User: What is the target?

Expert: It is an addiction module antidote protein from Elstera, possibly just one domain of it.

User: Here is the target: MTAPYDPADYLTTPGRIQALLEVSFEEEDAETNGYLVVGALNAIVRKRGVAEVAAAAGLNPTGLYKMLSPGRQPSIATVLRVMRALGYRLAPIRLGEAEDGAEHSQSDNDG

And the starting nanobody: EVKLVESGGGLVQPGGSLRLSCAASGSTFFLFALGWYRQTPGKQRDLVADIRRNGSLNYGDSVKGRFTISRDNTKNTVYLQMNSLKPEDTAVYYCYGLTFDLDSYWGQGTQVTVSS

Predicted complex (target, then binder):
């Protein structure tokens, strides 16, 4: 009768897909070990279709499925192929030179 | 595995205020969003508010301007300040968490009753 929030419905717009990816890369550090990005890619690839994304990335579908499994750390080459297949390319964003004294405030703007 | 424990519900008069808290424990480093839904009997759960790991906020339309979500320095405890409460805000309030791989977690719920 009542239905809880369905987590799969989060990926209903390109803006939400982009936000999940952006936050995953932004929030990675030495302790998260790439697991945030892999989790986001896993969810997006499963929503889009593993076979479709694998074909676009030039990867074997079974291999892609395994590489994005919880606890795995795919190669940077794999991440770049998958991001390109999803319509993204990676670019570095320079951190502020005064990062040592930077505020903890979150902002949508960065350099 | 994320566990969510909410507290702070109760009975309050119309126009009053209440503050809810939700503490997350377990594998919390994987949380993308943490916040609240509410449910009245016979209806679906509705988004009240959430906060994403990077600090961005999201509010349901019926609570904008009256409710404020915030969090502590650990990012594992979130607070919902509810002001100008109306009888229509009467509901069970559930803490919810969403991981980066989009698994969801729910608390047990806390009753908020707005009645004279």
């Amino acid at each position: 009768m009542t239905a809880p929030y369905d987590p799969a419905d989060y990926l209903t717009t390109p803006g939400r897909i982009q936000a999940l990816l952006e936050v995953s890369f932004e929030e990675e550090d030495a302790e998260t070990n790439g697991y945030l990005v892999v989790g986001a890619l896993n969810a997006i690839v499963r929503k889009r279709g593993v076979a479709e994304v694998a074909a676009a990335a030039g990867l074997n579908p079974t291999g892609l499925y395994k590489m994005l499994s919880p606890g795995r750390q795919p190669s940077i080459a794999t991440v770049l192929r998958v991001m390109r297949a999803l319509g993204y390319r990676l670019a570095p964003i320079r951190l502020g030179e005064a990062e040592d004294g930077a505020e903890h405030s979150q902002s949508d703007n960065d350099g | 595995e994320v566990k969510l424990v909410e507290s702070g519900g109760g009975l309050v008069q119309p126009g009053g205020s209440l503050r809810l808290s939700c503490a997350a424990s377990g594998s919390t480093f994987f949380l993308f969003a943490l916040g609240w839904y509410r449910q009245t009997p016979g209806k679906q759960r509705d988004l009240v508010a959430d906060i994403r790991r990077n600090g961005s906020l999201n509010y349901g339309d019926s609570v904008k301007g009256r409710f404020t979500i915030s969090r502590d320095n650990t990012k594992n405890t979130v607070y919902l300040q509810m002001n100008s409460l109306k009888p229509e805000d009467t509901a069970v309030y559930y803490c919810y968490g969403l991981t980066f791989d989009l698994d969801s977690y729910w608390g047990q719920g806390t009753q908020v009753t707005v009645s004279s």

Where is the site?

Expert: It covers the target's N-terminal stretch and helical surfaces around Y10, L20, V23 and L36. Numbering is sequential along each chain; edited residues are the binder's, and their partners the target's. All structures and outcomes here are computed, so real binding may differ.

User: The first trial is G55Y+F100W. G55 in CDR2 has no steady partner, while F100 in CDR3 touches L20, V23, S24 and L36. Is it an upgrade?

Expert: No, a large predicted downgrade. No reliable pose emerges. Tryptophan may be too bulky here, though losing glycine could also strain CDR2.

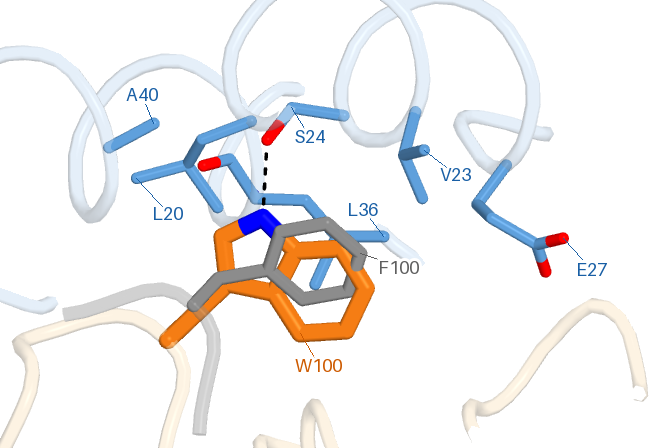
F100W beside target L20, V23 and L36, with the old side chain gray, the new orange and target residues blue, as in all close-ups. Dashes in these pictures mark polar contacts in a single prediction; the discussion ignores those that don't recur across predictions.

User: In CDR3, D101 touches G39, and L102 touches L11, L20 and A43. How does D101N+L102E change binding?

Expert: It sharply erodes predicted binding, leaving the pose uncertain. Charge probably suits that nonpolar patch poorly, but D101N may contribute.

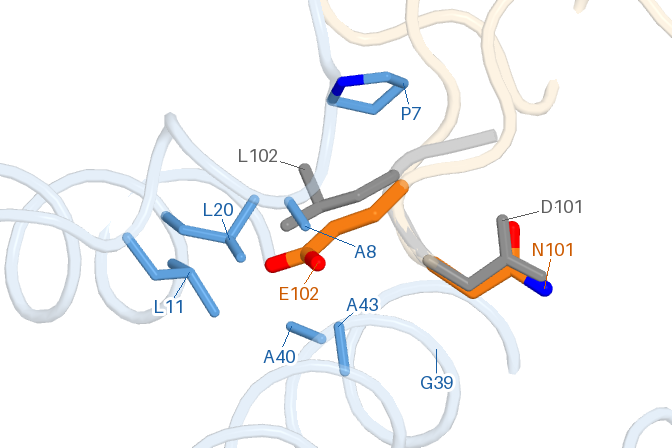
D101N+L102E overlaid on the parent's pose, near target L11, L20, G39 and A43.

User: Rate R52L+L102E, which pairs that leucine edit with replacing a CDR2 hydrogen bond to Y10.

Expert: Harmful, the model predicts. L52 only grazes Y10, A19 and V23, while E102 keeps L11 and A43 but loses L20. Weaker nonpolar contact is a plausible cause.

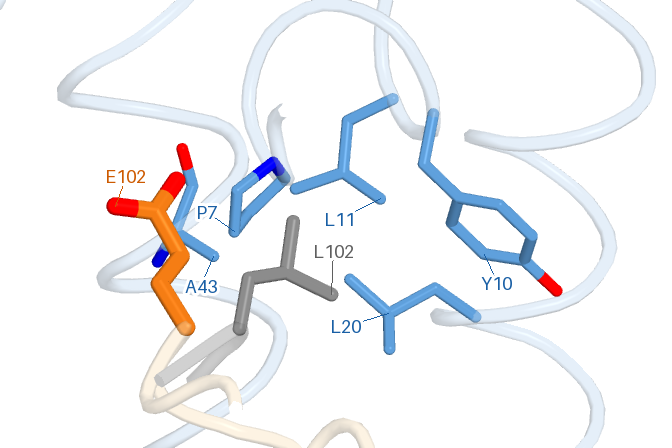
L102E near target L11, L20 and A43.

User: F32 in CDR1 rests against Y10, L20 and V23; Y96 in CDR3 brushes Y5. How does F32N+Y96R affect the favourability of binding?

Expert: It drops steeply in the prediction, with no dependable pose. Small, polar asparagine probably cannot cover the same surface, though the arginine may also matter.

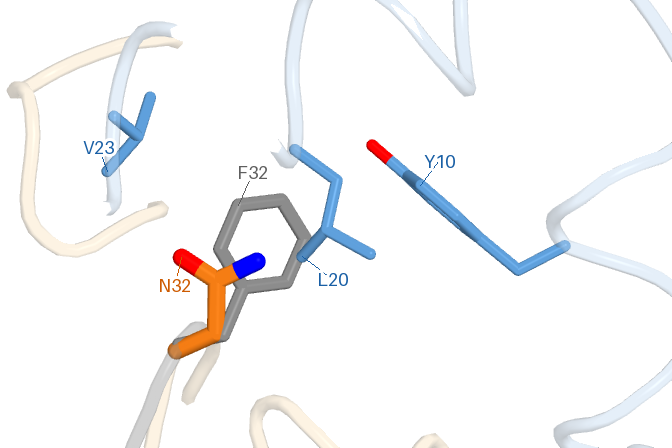
F32N overlaid on the parent's pose, near target Y10, L20 and V23.

User: R53 in CDR2 forms a salt bridge with E27, and F100 lies between L20 and L36. Is R53Y+F100Y likely to hurt?

Expert: Yes, it is expected to hurt badly. The model cannot place the binder reliably. Either removing the charge or burying a hydroxyl could be responsible.

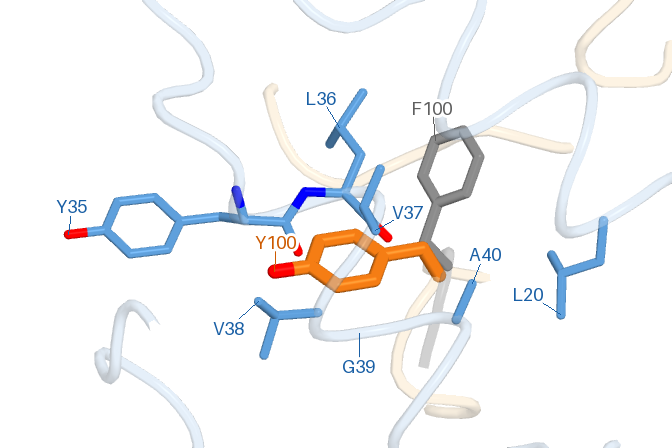
F100Y overlaid on the parent's pose, near target L20, L36 and A40.

User: Is F100I+S104K an upgrade? It changes that same ring and a CDR3 serine touching P7.

Expert: No, a major computed downgrade, without a trustworthy pose. Branched isoleucine may fit poorly where a flat ring sat, but the lysine's effect is inseparable.

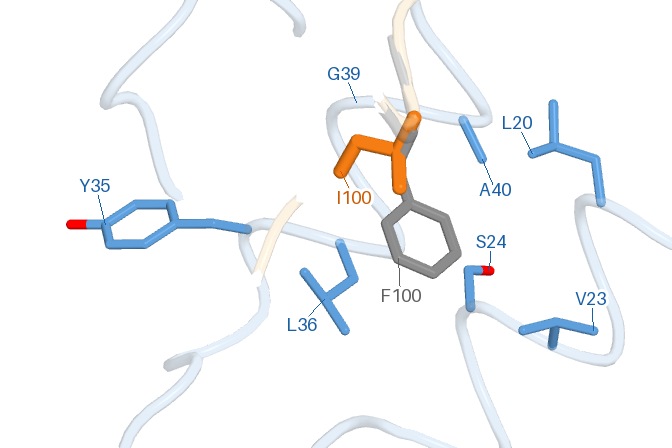
F100I overlaid on the parent's pose, near target L20, V23 and L36.

User: How does R53K+L102I change binding? These are the residues facing E27 and the L11, L20 and A43 patch.

Expert: It boosts predicted binding, and this becomes the parent. K53 touches E27 without the salt bridge, while I102 keeps the patch and adds P7. Binder Y37 and D50 gain hydrogen bonds to target Y5 and Y10. Better nonpolar fit may explain it, though neither edit is isolated.

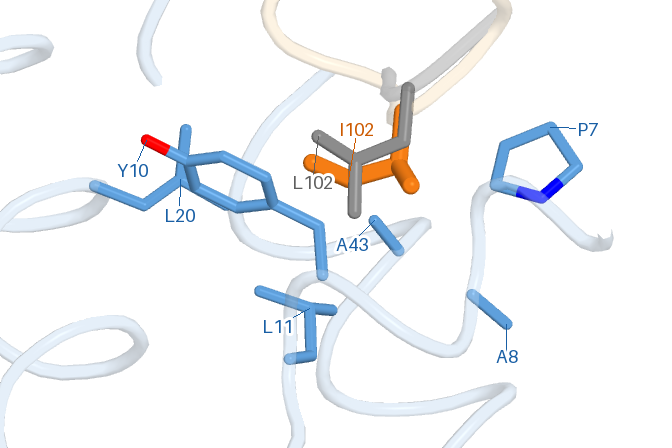
L102I near target P7, L11, L20 and A43.

User: F32 now touches Y10, A19, L20 and V23, and S104 touches P7. Rate F32W+S104D.

Expert: Harmful, by the prediction. W32 keeps those partners and hydrogen-bonds to Y10, and D104 touches Y5 and P7. However, the hydrogen bonds from binder Y37 and D50 disappear. The larger ring may disturb the fit.

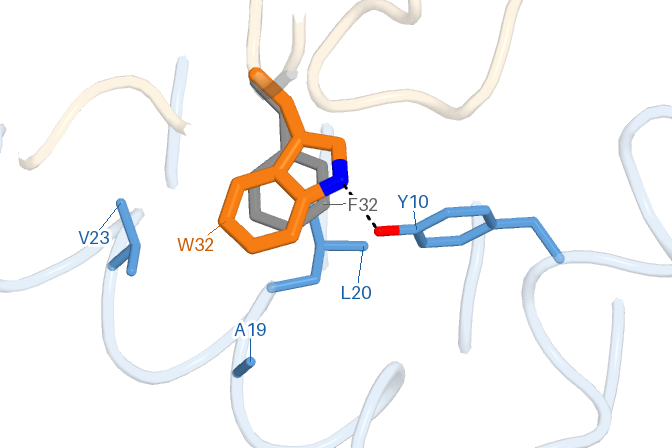
F32W near target Y10, A19, L20 and V23.

User: N54 in CDR2 touches V23 and E27 and hydrogen-bonds to E26. How does F32A+N54Y, which also replaces the ring beside Y10, affect favourability?

Expert: The modelled favourability falls a long way, and no clear pose remains. Alanine probably leaves a gap, while tyrosine may not preserve the hydrogen bond.

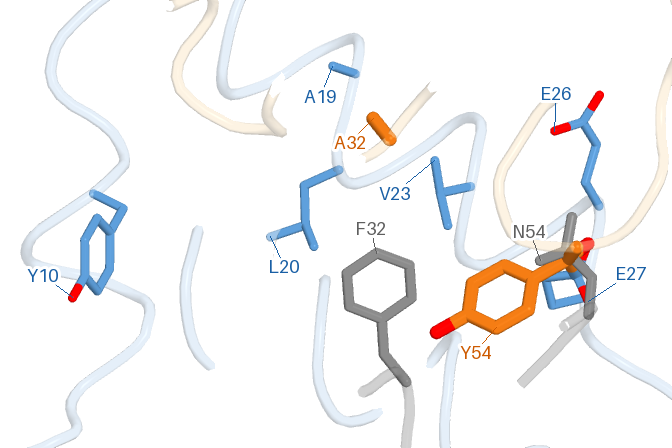
F32A+N54Y near target Y10, L20, V23 and E26.

User: Is F32G+I102V likely to hurt? Both old residues touch L20, from CDR1 and CDR3 respectively.

Expert: Yes, severely, the model suggests, and the pose is unresolved. Both edits trim nonpolar bulk, glycine far more, so valine alone cannot be judged.

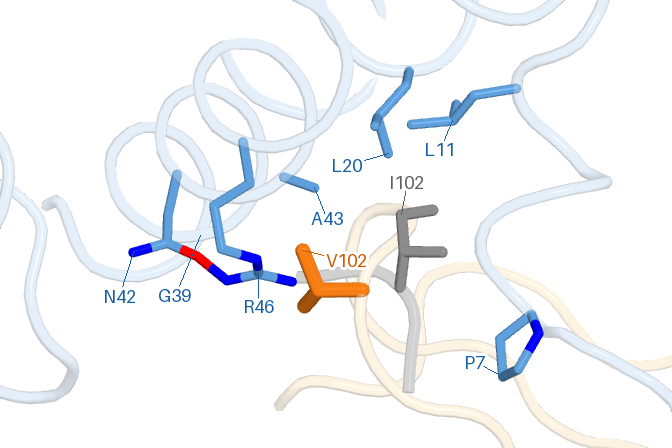
I102V overlaid on the parent's pose, near target P7, L11, L20 and A43.

User: In CDR3, L98 touches Y10 and D101 touches G39. Is L98F+D101S an upgrade?

Expert: No, a steep predicted downgrade, with no credible pose. Phenylalanine might crowd Y10, or the aspartate might help shape the loop.

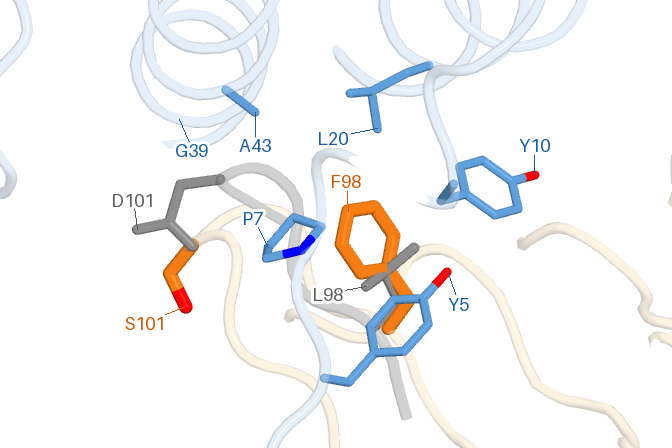
L98F+D101S near target Y10 and G39.

User: How does L98N+S104Q change binding, replacing the side chains against Y10 and P7?

Expert: It greatly erodes expected binding, and the binder's placement becomes doubtful. Asparagine may cover Y10 poorly, but glutamine could share the blame.

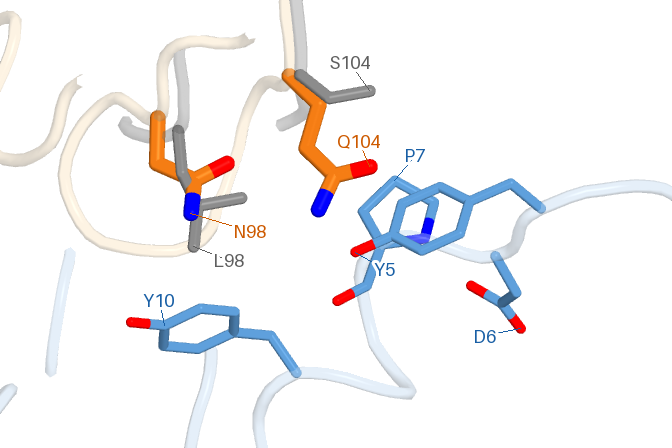
L98N+S104Q overlaid on the parent's pose, near target P7 and Y10.

User: F29 in CDR1 touches L36, and R52 hydrogen-bonds to Y10. Rate F29K+R52L.

Expert: Beneficial, the model predicts, so it becomes the parent. K29 and binder F30 meet target T32, L52 skims Y10, A19 and V23, and binder Y37 and D50 lose their hydrogen bonds. Those contacts hardly explain the gain, though lysine may suit the acidic loop around T32. R52L's presence here also casts suspicion on L102E in their earlier pairing.

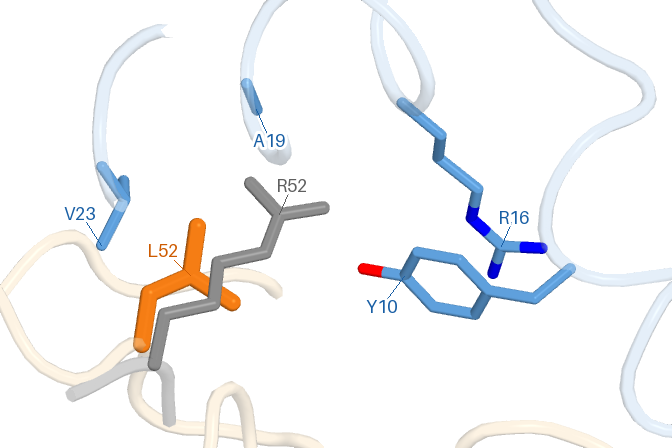
R52L near target Y10, A19 and V23.

User: F100 keeps its partners and has a backbone hydrogen bond to A40; I102 touches P7, L11, L20 and A43. How does F100M+I102L affect favourability?

Expert: It goes down greatly in the model, and the pose shifts. M100 touches V23, E27 and L36, and L102 keeps only A43, so both lose L20. Leucine held its patch in the starting design, which makes losing the ring the likelier cause.

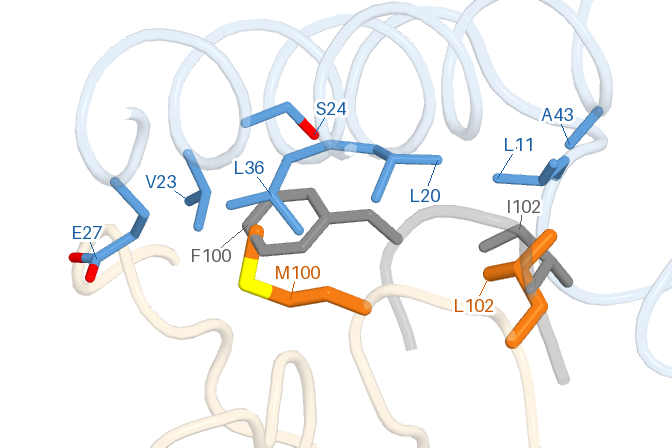
F100M+I102L near target L20, V23, L36 and A43.

User: A33 in CDR1 has no steady partner, and S104 touches P7. Is A33L+S104D likely to hurt?

Expert: No, it is predicted to help, and it becomes the parent. L33 reaches Y10, while D104 stays against P7. Extra cover on the target's ring may be the benefit, but the edits' shares are unknown.

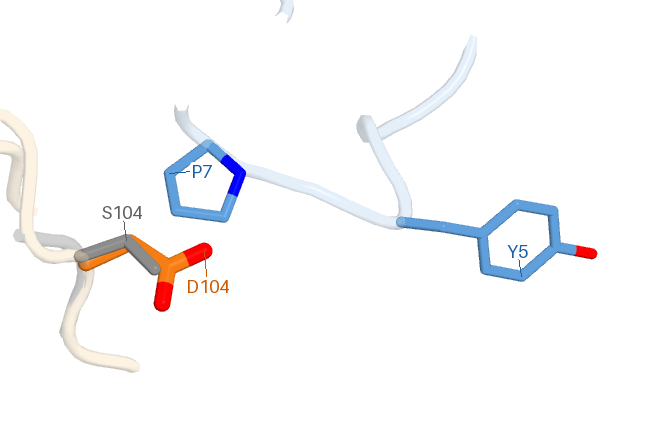
S104D near target Y5 and P7.

User: L33 touches Y10, while S56 in CDR2 has no steady partner. Is L33S+S56R an upgrade?

Expert: No, more of a predicted sidegrade, so the parent stays. S33 leaves Y10, and R56 forms a salt bridge with E22. Binder K29 loses T32 and a salt bridge it makes with target D29 in the parent. Gains and losses may cancel.

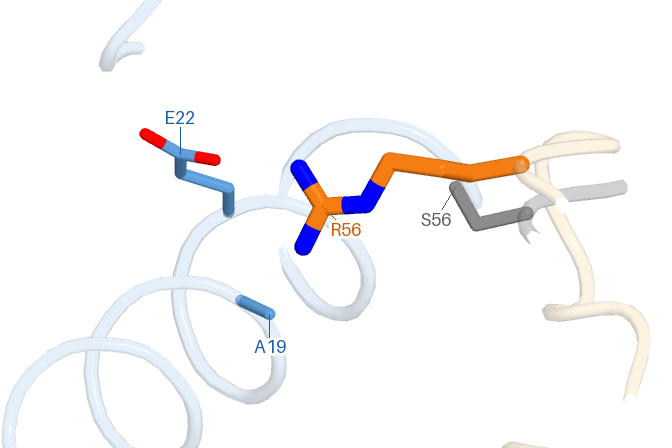
S56R near target A19 and E22.

User: How does L33M+I102A change binding, given the old contacts with Y10 and the L11 patch?

Expert: It erodes computed binding. M33 still touches Y10, but A102 only brushes A43, probably leaving the patch underfilled. Binder D104 also sits near target D6, a like charge.

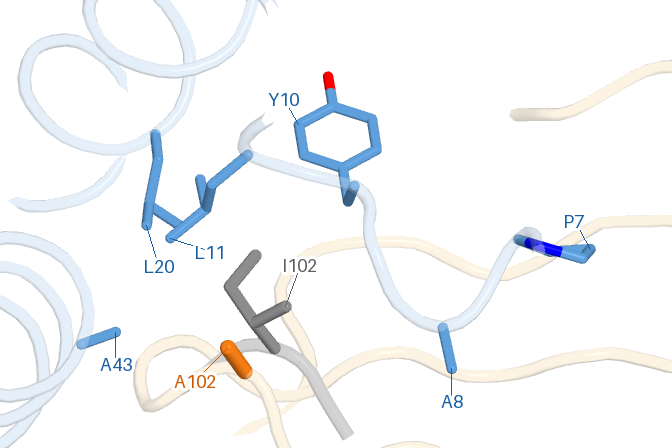
I102A near target P7, L11, L20 and A43.

User: Rate L33I+I102E, at the same two positions facing Y10 and that patch.

Expert: Very harmful, the model predicts. The pose shifts: I33 keeps Y10, but E102 abandons the patch for a salt bridge with R46. Despite further new salt bridges, losing that nonpolar contact seems to dominate.

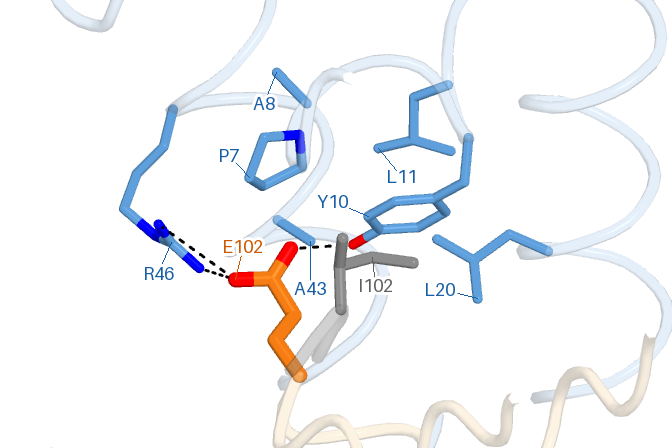
I102E near target L11, L20, A43 and R46.

User: Which design is best overall?

Expert: The one carrying F29K+A33L+R52L+R53K+L102I+S104D, which has a confidently modelled interface and is predicted to bind far better than the start: EVKLVESGGGLVQPGGSLRLSCAASGSTKFLFLLGWYRQTPGKQRDLVADILKNGSLNYGDSVKGRFTISRDNTKNTVYLQMNSLKPEDTAVYYCYGLTFDIDDYWGQGTQVTVSS

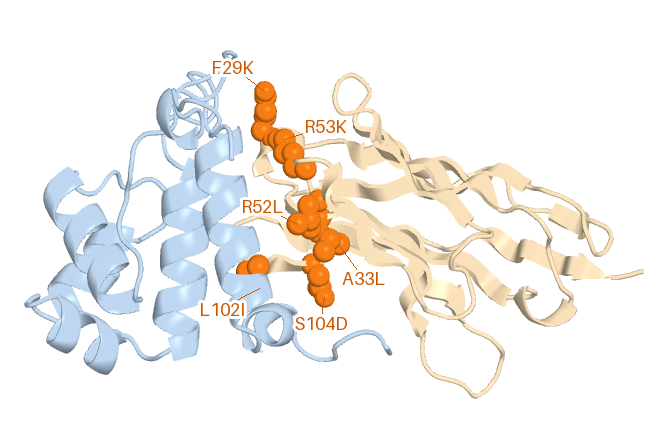
The final complex, with the target pale blue, the binder pale orange and side chains that differ from the start as orange spheres.

User: What does this target want from a binder?

Expert: The predictions favor a closely fitted nonpolar core. Binder F32 covers target Y10, A19, L20 and V23; F100 lies against V23, S24 and L36; and I102 fills the patch of P7, L11, L20 and A43. Binder L98 and L33 add cover on Y10, though L33 appears more replaceable.

At the edge, they favor polar partners: binder K29 for target D29 and E31, K53 beside E27, and N54 for E26. Binder D101 and D104 sit against target G39 and P7, while the framework holds the target's N-terminus.

Because the edits come in pairs, individual preferences remain inferences. Still, the predictions argue against replacing phenylalanine at binder 32 or 100, changing L98 or D101, putting a tiny or acidic side chain at 102, or trading core contact for salt bridges.